# A nanobody against a Flavobacteriaceae DUF7683 protein

The target, a DUF7683 domain-containing protein from Flavobacteriaceae or possibly one domain of it: MKIIRMFDVFCKNSNQLVDEIVIPNLDVEVVKKLIDLKKGDINLYYQYEVKGKLKEHFENIGYNFQTDNFDYFLSCYQDN

The starting binder, a nanobody (VHH): EVQLVESGGGLVQAGGSLRLSCVASGIDVGYAWIAWYRQPPGNERDWVATILSKYFSYADSVKGRFTVSRDNAKNTLYLQMNSLEPEDTATYYCWDRARGIWGQGTLVTVSS

The site on the target combined strands and loops. The strands carried aromatic F10, F73 and Y77, along with acidic D8, E20 and D71. The loops contributed N15 to L17, K38, Y45 to Q47, and Q78. Residues are numbered sequentially along each chain, without an antibody numbering scheme.

Each round tried a substitution on the current lead, the best design up to that point. All structures and binding effects here were computed, and none was measured.

## The contacts of CDR2 and CDR3

Round 1 tried Y55W in CDR2. The binder's Y55 lay against target F10, N15, D71 and F73 and hydrogen-bonded to D71. Carrying Y55W, the binder was predicted to attach less firmly. Tryptophan reached the same residues but lost the hydrogen bond, and the binder's K54 lost its salt bridge to target D71. The tyrosine hydroxyl probably suited this acidic spot better than a larger ring did.

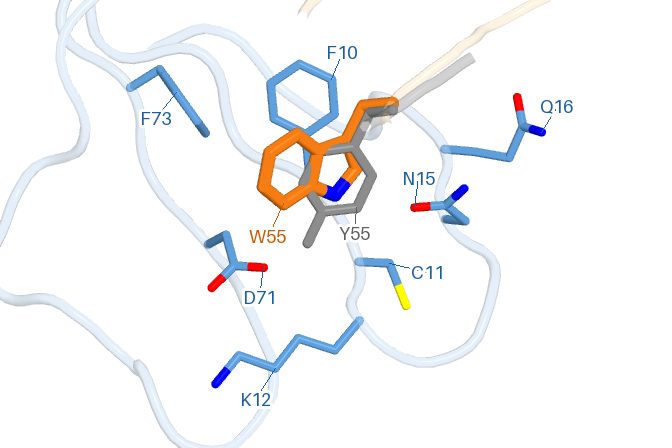
Y55W near target F10, N15, D71 and F73, with the old side chain in gray, the new one in orange and target residues in blue. Here and below, any dashes link polar atoms that lie close in one sampled model; the description keeps to bonds found in a majority of the models.

Round 2 made R97I in CDR3, where the arginine formed salt bridges with target D8 and E20 and rested on Y77. Modeling suggested that the binder lost much of its affinity. No reliable bound arrangement emerged, so the new contacts were unknown. Isoleucine cannot pair with acidic groups, which may explain the loss.

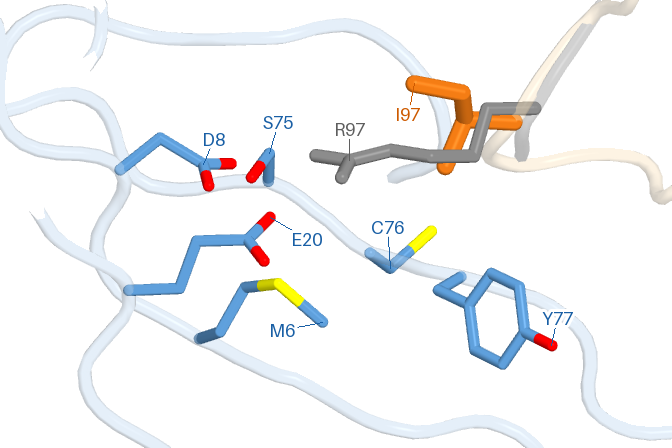
R97I near target D8, E20 and Y77.

Round 3 replaced the same arginine, with its salt bridges and its contact with target Y77, through R97Y. This binder was expected to grip the target less well. Tyrosine still met target Y77 and added a backbone hydrogen bond with Q78, while the binder's W33 gained contact with target S75, C76 and Y77. The extra contacts apparently did not make up for the missing salt bridges.

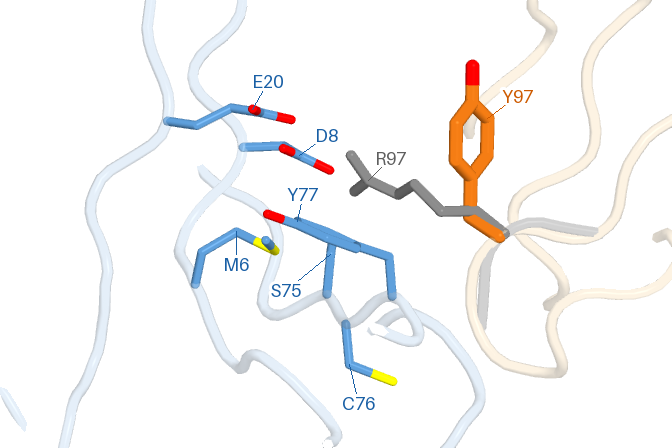
R97Y near target D8, E20, S75, C76 and Y77.

Round 4 introduced L52F in CDR2, where leucine sat against target F10, Q47 and F73. The predicted effect on binding was a gain, and this design became the current lead. Phenylalanine touched the same residues, and its broad ring probably fitted the two target phenylalanines better.

Nearby contacts shifted too. The binder's W33 exchanged its packing against target Q47 for a backbone hydrogen bond, its Y31 lost a backbone bond to Q47, and its S53 left target F73.

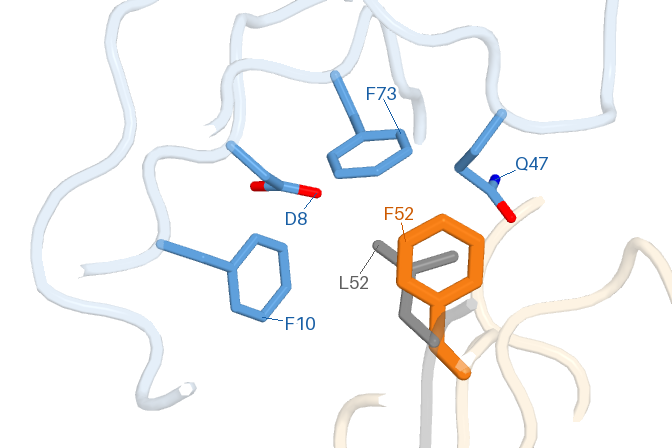
L52F near target F10, Q47 and F73.

Round 5 tested R97Y on the lead carrying F52. Here the arginine had a backbone hydrogen bond with target Q78 as well as its contacts with D8, E20 and Y77. With tyrosine in place, the model indicated much weaker binding. The contacts with target Y77 and Q78 survived, and the binder's A98 picked up target C76, but the salt bridges were gone. Losing the charge again seemed the likeliest cause.

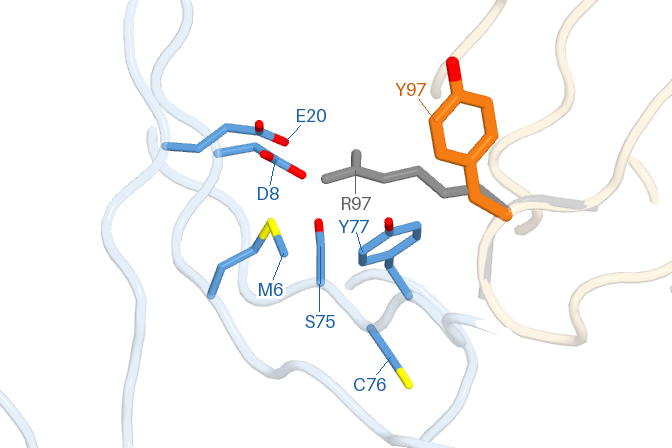
R97Y in the F52 background, near target D8, E20 and Y77.

Round 6 tried R99A, shortening a CDR3 arginine that leaned on target Y45. The prediction was a severe impairment. Alanine left Y45 and only grazed target Q78 and N80. The binder's A98 gained a backbone-to-backbone bond with target Q78, but its Y55 lost packing against target D71 and its F56 lost a hydrogen bond to target Q16. Arginine's long chain and flat, charged tip suit an aromatic face, and may have helped seat the whole binder.

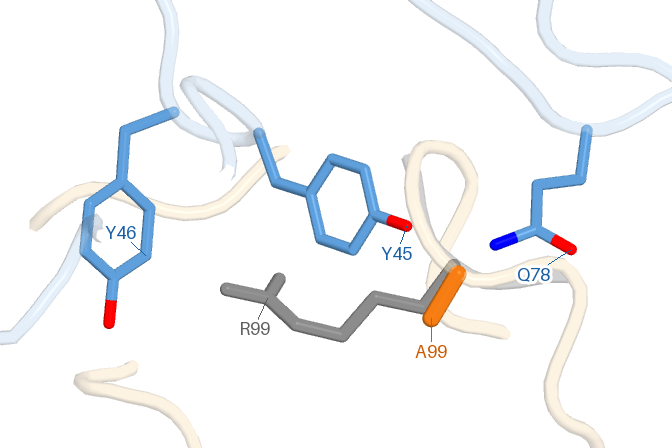
R99A near target Y45, Y46 and Q78.

## CDR1, CDR2 and the target's loops

Round 7 made Y31S in CDR1, where the tyrosine lay against target K38 and Y46. Carrying serine, the binder was predicted to attach about as firmly as before, and the current lead stayed. The much smaller side chain still touched both residues, suggesting that the ring was dispensable in this design.

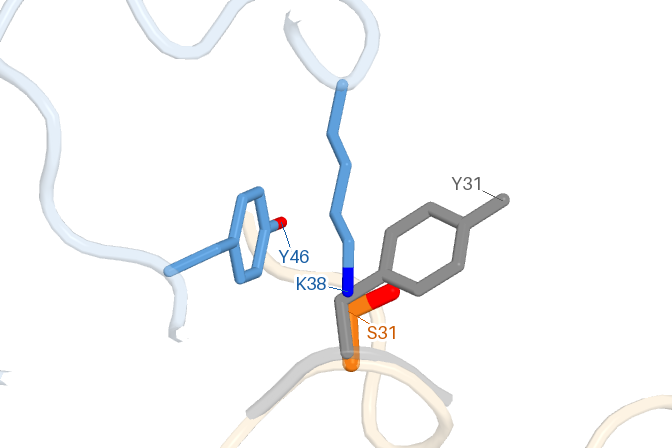
Y31S near target K38 and Y46.

Round 8 tried K54Y in CDR2. In the current lead, this lysine only brushed target N15 and D71. Modeling suggested that the binder lost affinity. Tyrosine made equally faint contact, while the binder's Y55 lost packing against target D71 and its F56 lost the hydrogen bond to target Q16. The bulky ring may have displaced the loop, or a positive charge near the target's D71 may have been useful even without a salt bridge.

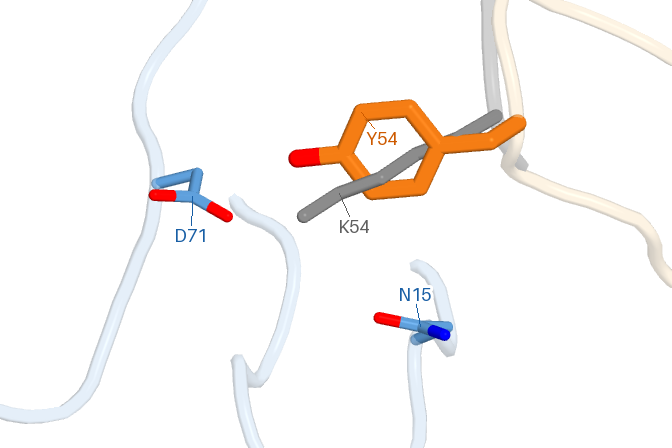
K54Y near target N15 and D71.

Round 9 returned to the binder's tyrosine against target K38 and Y46, removing its hydroxyl with Y31F. This binder was expected to grip the target about as well as the current lead, which was kept. Phenylalanine preserved both contacts, so the hydroxyl seemed to contribute little.

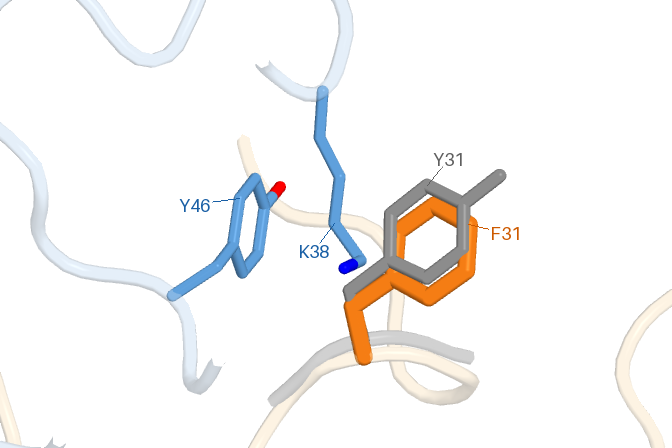
Y31F near target K38 and Y46.

Round 10 introduced W33L in CDR1. The tryptophan touched target D8, F10 and L17 and made a backbone hydrogen bond to Q47. The computed verdict was a gain in binding, and the design with W33L/L52F became the current lead.

Leucine gave up those interactions and packed against target Q47 instead. The binder's Y31 regained its backbone bond with Q47, its A32 met target Y46, and its F56 traded a hydrogen bond to target Q16 for a backbone pairing with N15. A smaller side chain may have let both binder loops settle more comfortably.

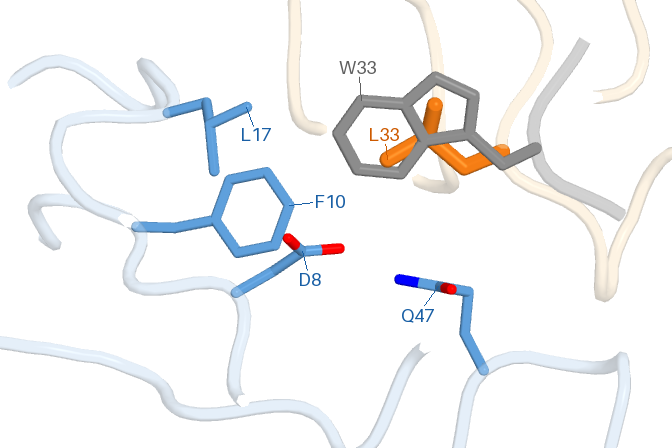
W33L near target D8, F10, L17 and Q47.

## Around target Y45, Y46 and Q78

Round 11 tried A98T in CDR3. The alanine sat against target Y45 and C76, with a backbone hydrogen bond to Q78. With threonine in place, the binder was predicted to bind far more weakly.

Threonine still met target Y45 and Q78 and added hydrogen bonds to the backbone of Y45 and C76, while the binder's R99 reached target Q78. However, the binder's A32, L33 and F56 lost their contacts with target Y46, Q47 and N15, respectively. The branched side chain probably needed more room than the spot offered, shifting the other loops.

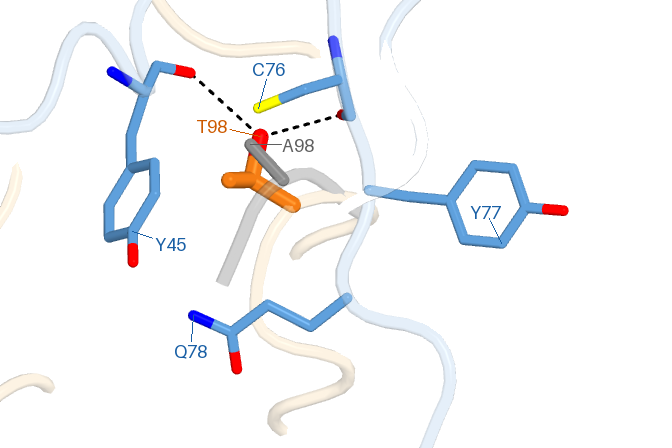
A98T near target Y45, C76 and Q78.

Round 12 made A98P, replacing the same alanine beside target Y45, C76 and Q78. The modeled result was a large impairment. Proline kept the contacts with Y45 and Q78 but no longer packed against C76. The binder's L33 and R97 gained hydrogen bonds to target Q47 and C76, while its Y31 lost the bond to Q47 and its A32 left target Y46. Like threonine, proline may have been too bulky, and its ring also restricts the backbone.

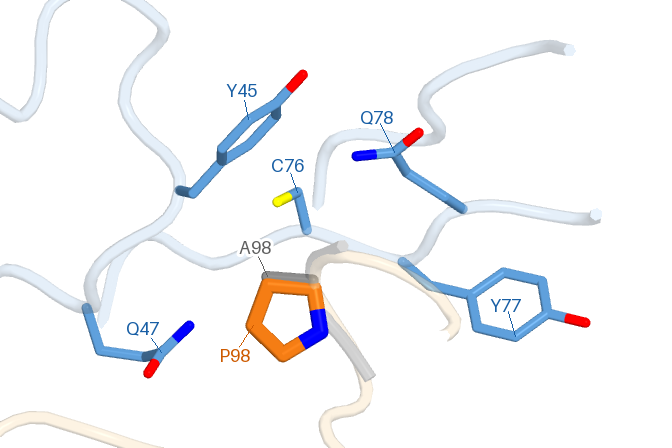
A98P near target Y45, C76 and Q78.

Round 13 placed G100Q in CDR3, where the glycine made only glancing contact with target Q78. The binder was predicted to attach with similar firmness, leaving the current lead in place. Glutamine packed against Q78, and the binder's A98 gained a backbone-to-backbone bond there. Meanwhile, the binder's L33, F56 and S57 lost contacts with target Q47, N15 and L17, respectively. The gains and losses may have canceled out.

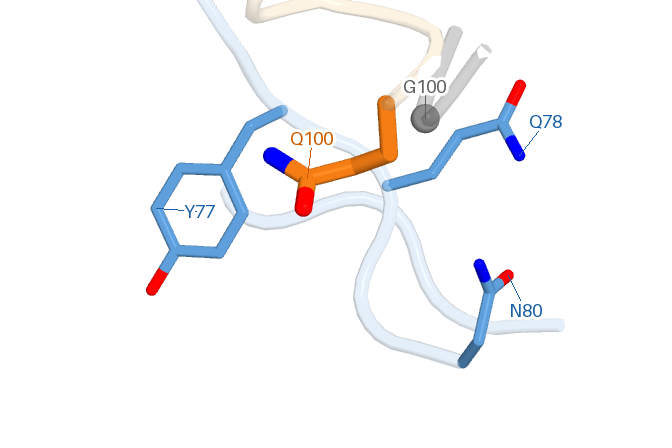
G100Q near target Y77, Q78 and N80.

Round 14 tried Y31H. The binder's tyrosine rested on target K38 and Y46 and shared a backbone hydrogen bond with Q47. Modeling suggested a loss of affinity. Histidine kept all these interactions, and the binder's L33 added a backbone bond to target Q47, so the contacts did not explain the result. Serine and phenylalanine had been tolerated here, though in a lead that still carried W33.

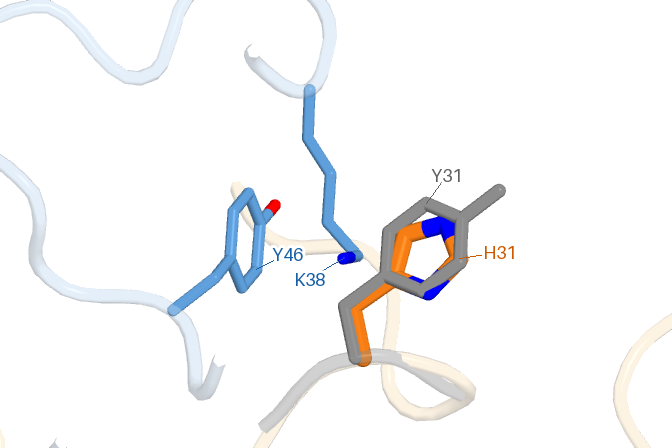
Y31H near target K38 and Y46.

Round 15 made R99Y, changing the binder's arginine against target Y45. This binder was expected to grip the target far less well. Tyrosine still touched Y45, but the binder's A32, F56 and S57 lost contacts with target Y46, N15 and L17, respectively. Together with the alanine result, this suggested that arginine's shape or charge mattered beyond simply touching the ring.

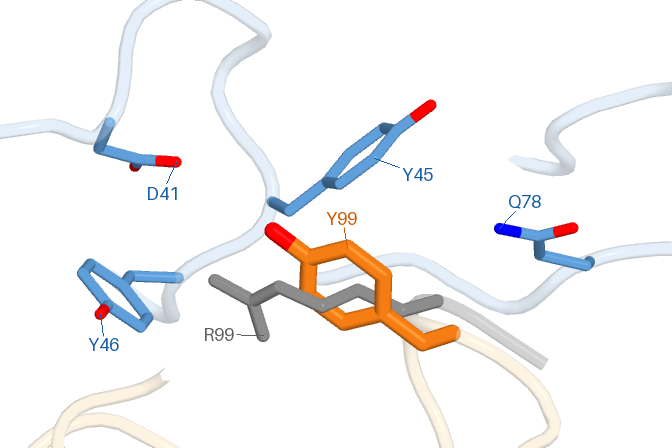
R99Y near target D41, Y45 and Y46.

Round 16 tried R97G. In the current lead, the arginine formed salt bridges with target D8 and E20, hydrogen-bonded to S75, rested on Y77 and paired with the backbone of Q78. The predicted effect was a loss of binding.

Glycine kept only the backbone pairing. The binder's R99 reached target Y46, and a backbone bond to target Q47 passed from the binder's Y31 to its L33. As with isoleucine and tyrosine, the absent positive charge was the likely cost, although the contacts did not show why the penalty varied in size.

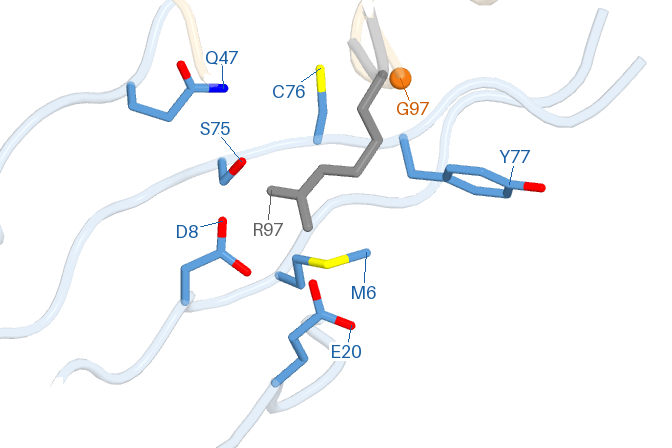
R97G near target D8, E20, S75 and Y77.

## The interface as a whole

The best design carried W33L/L52F. It was predicted to bind far better than the starting nanobody, and its interface was modeled with confidence.

Its sequence: EVQLVESGGGLVQAGGSLRLSCVASGIDVGYALIAWYRQPPGNERDWVATIFSKYFSYADSVKGRFTVSRDNAKNTLYLQMNSLEPEDTATYYCWDRARGIWGQGTLVTVSS

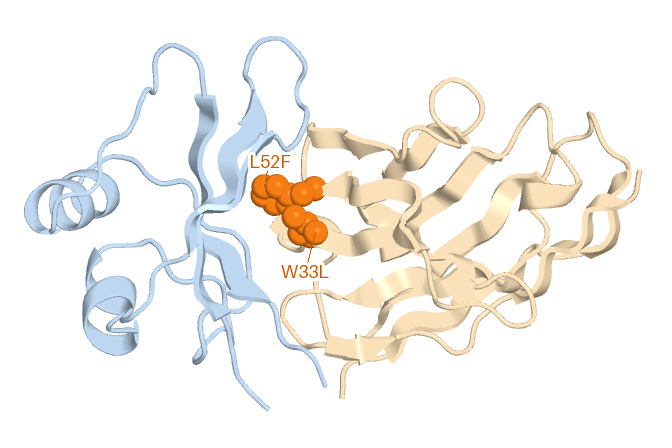
The final complex, with the target in pale blue, the binder in pale orange and the side chains that differ from the start as orange spheres.

The predictions favored a CDR3 with arginine at 97 to meet target D8 and E20, a small alanine at 98 beside target Y45 and C76, and another arginine at 99 against Y45. Every replacement tried at these positions weakened predicted binding, even when it added hydrogen bonds.

In CDR2, they favored aromatic residues against target F10 and F73: phenylalanine at 52, and at 55 a tyrosine able to hydrogen-bond to target D71. In CDR1, leucine was preferred to tryptophan at 33, at least alongside F52. Binder positions 31 and 100 allowed some variation, but none of it improved predicted binding.

The changes to avoid, according to the predictions, were removing either CDR3 arginine, crowding position 98, and placing histidine at 31, tyrosine at 54 or tryptophan at 55.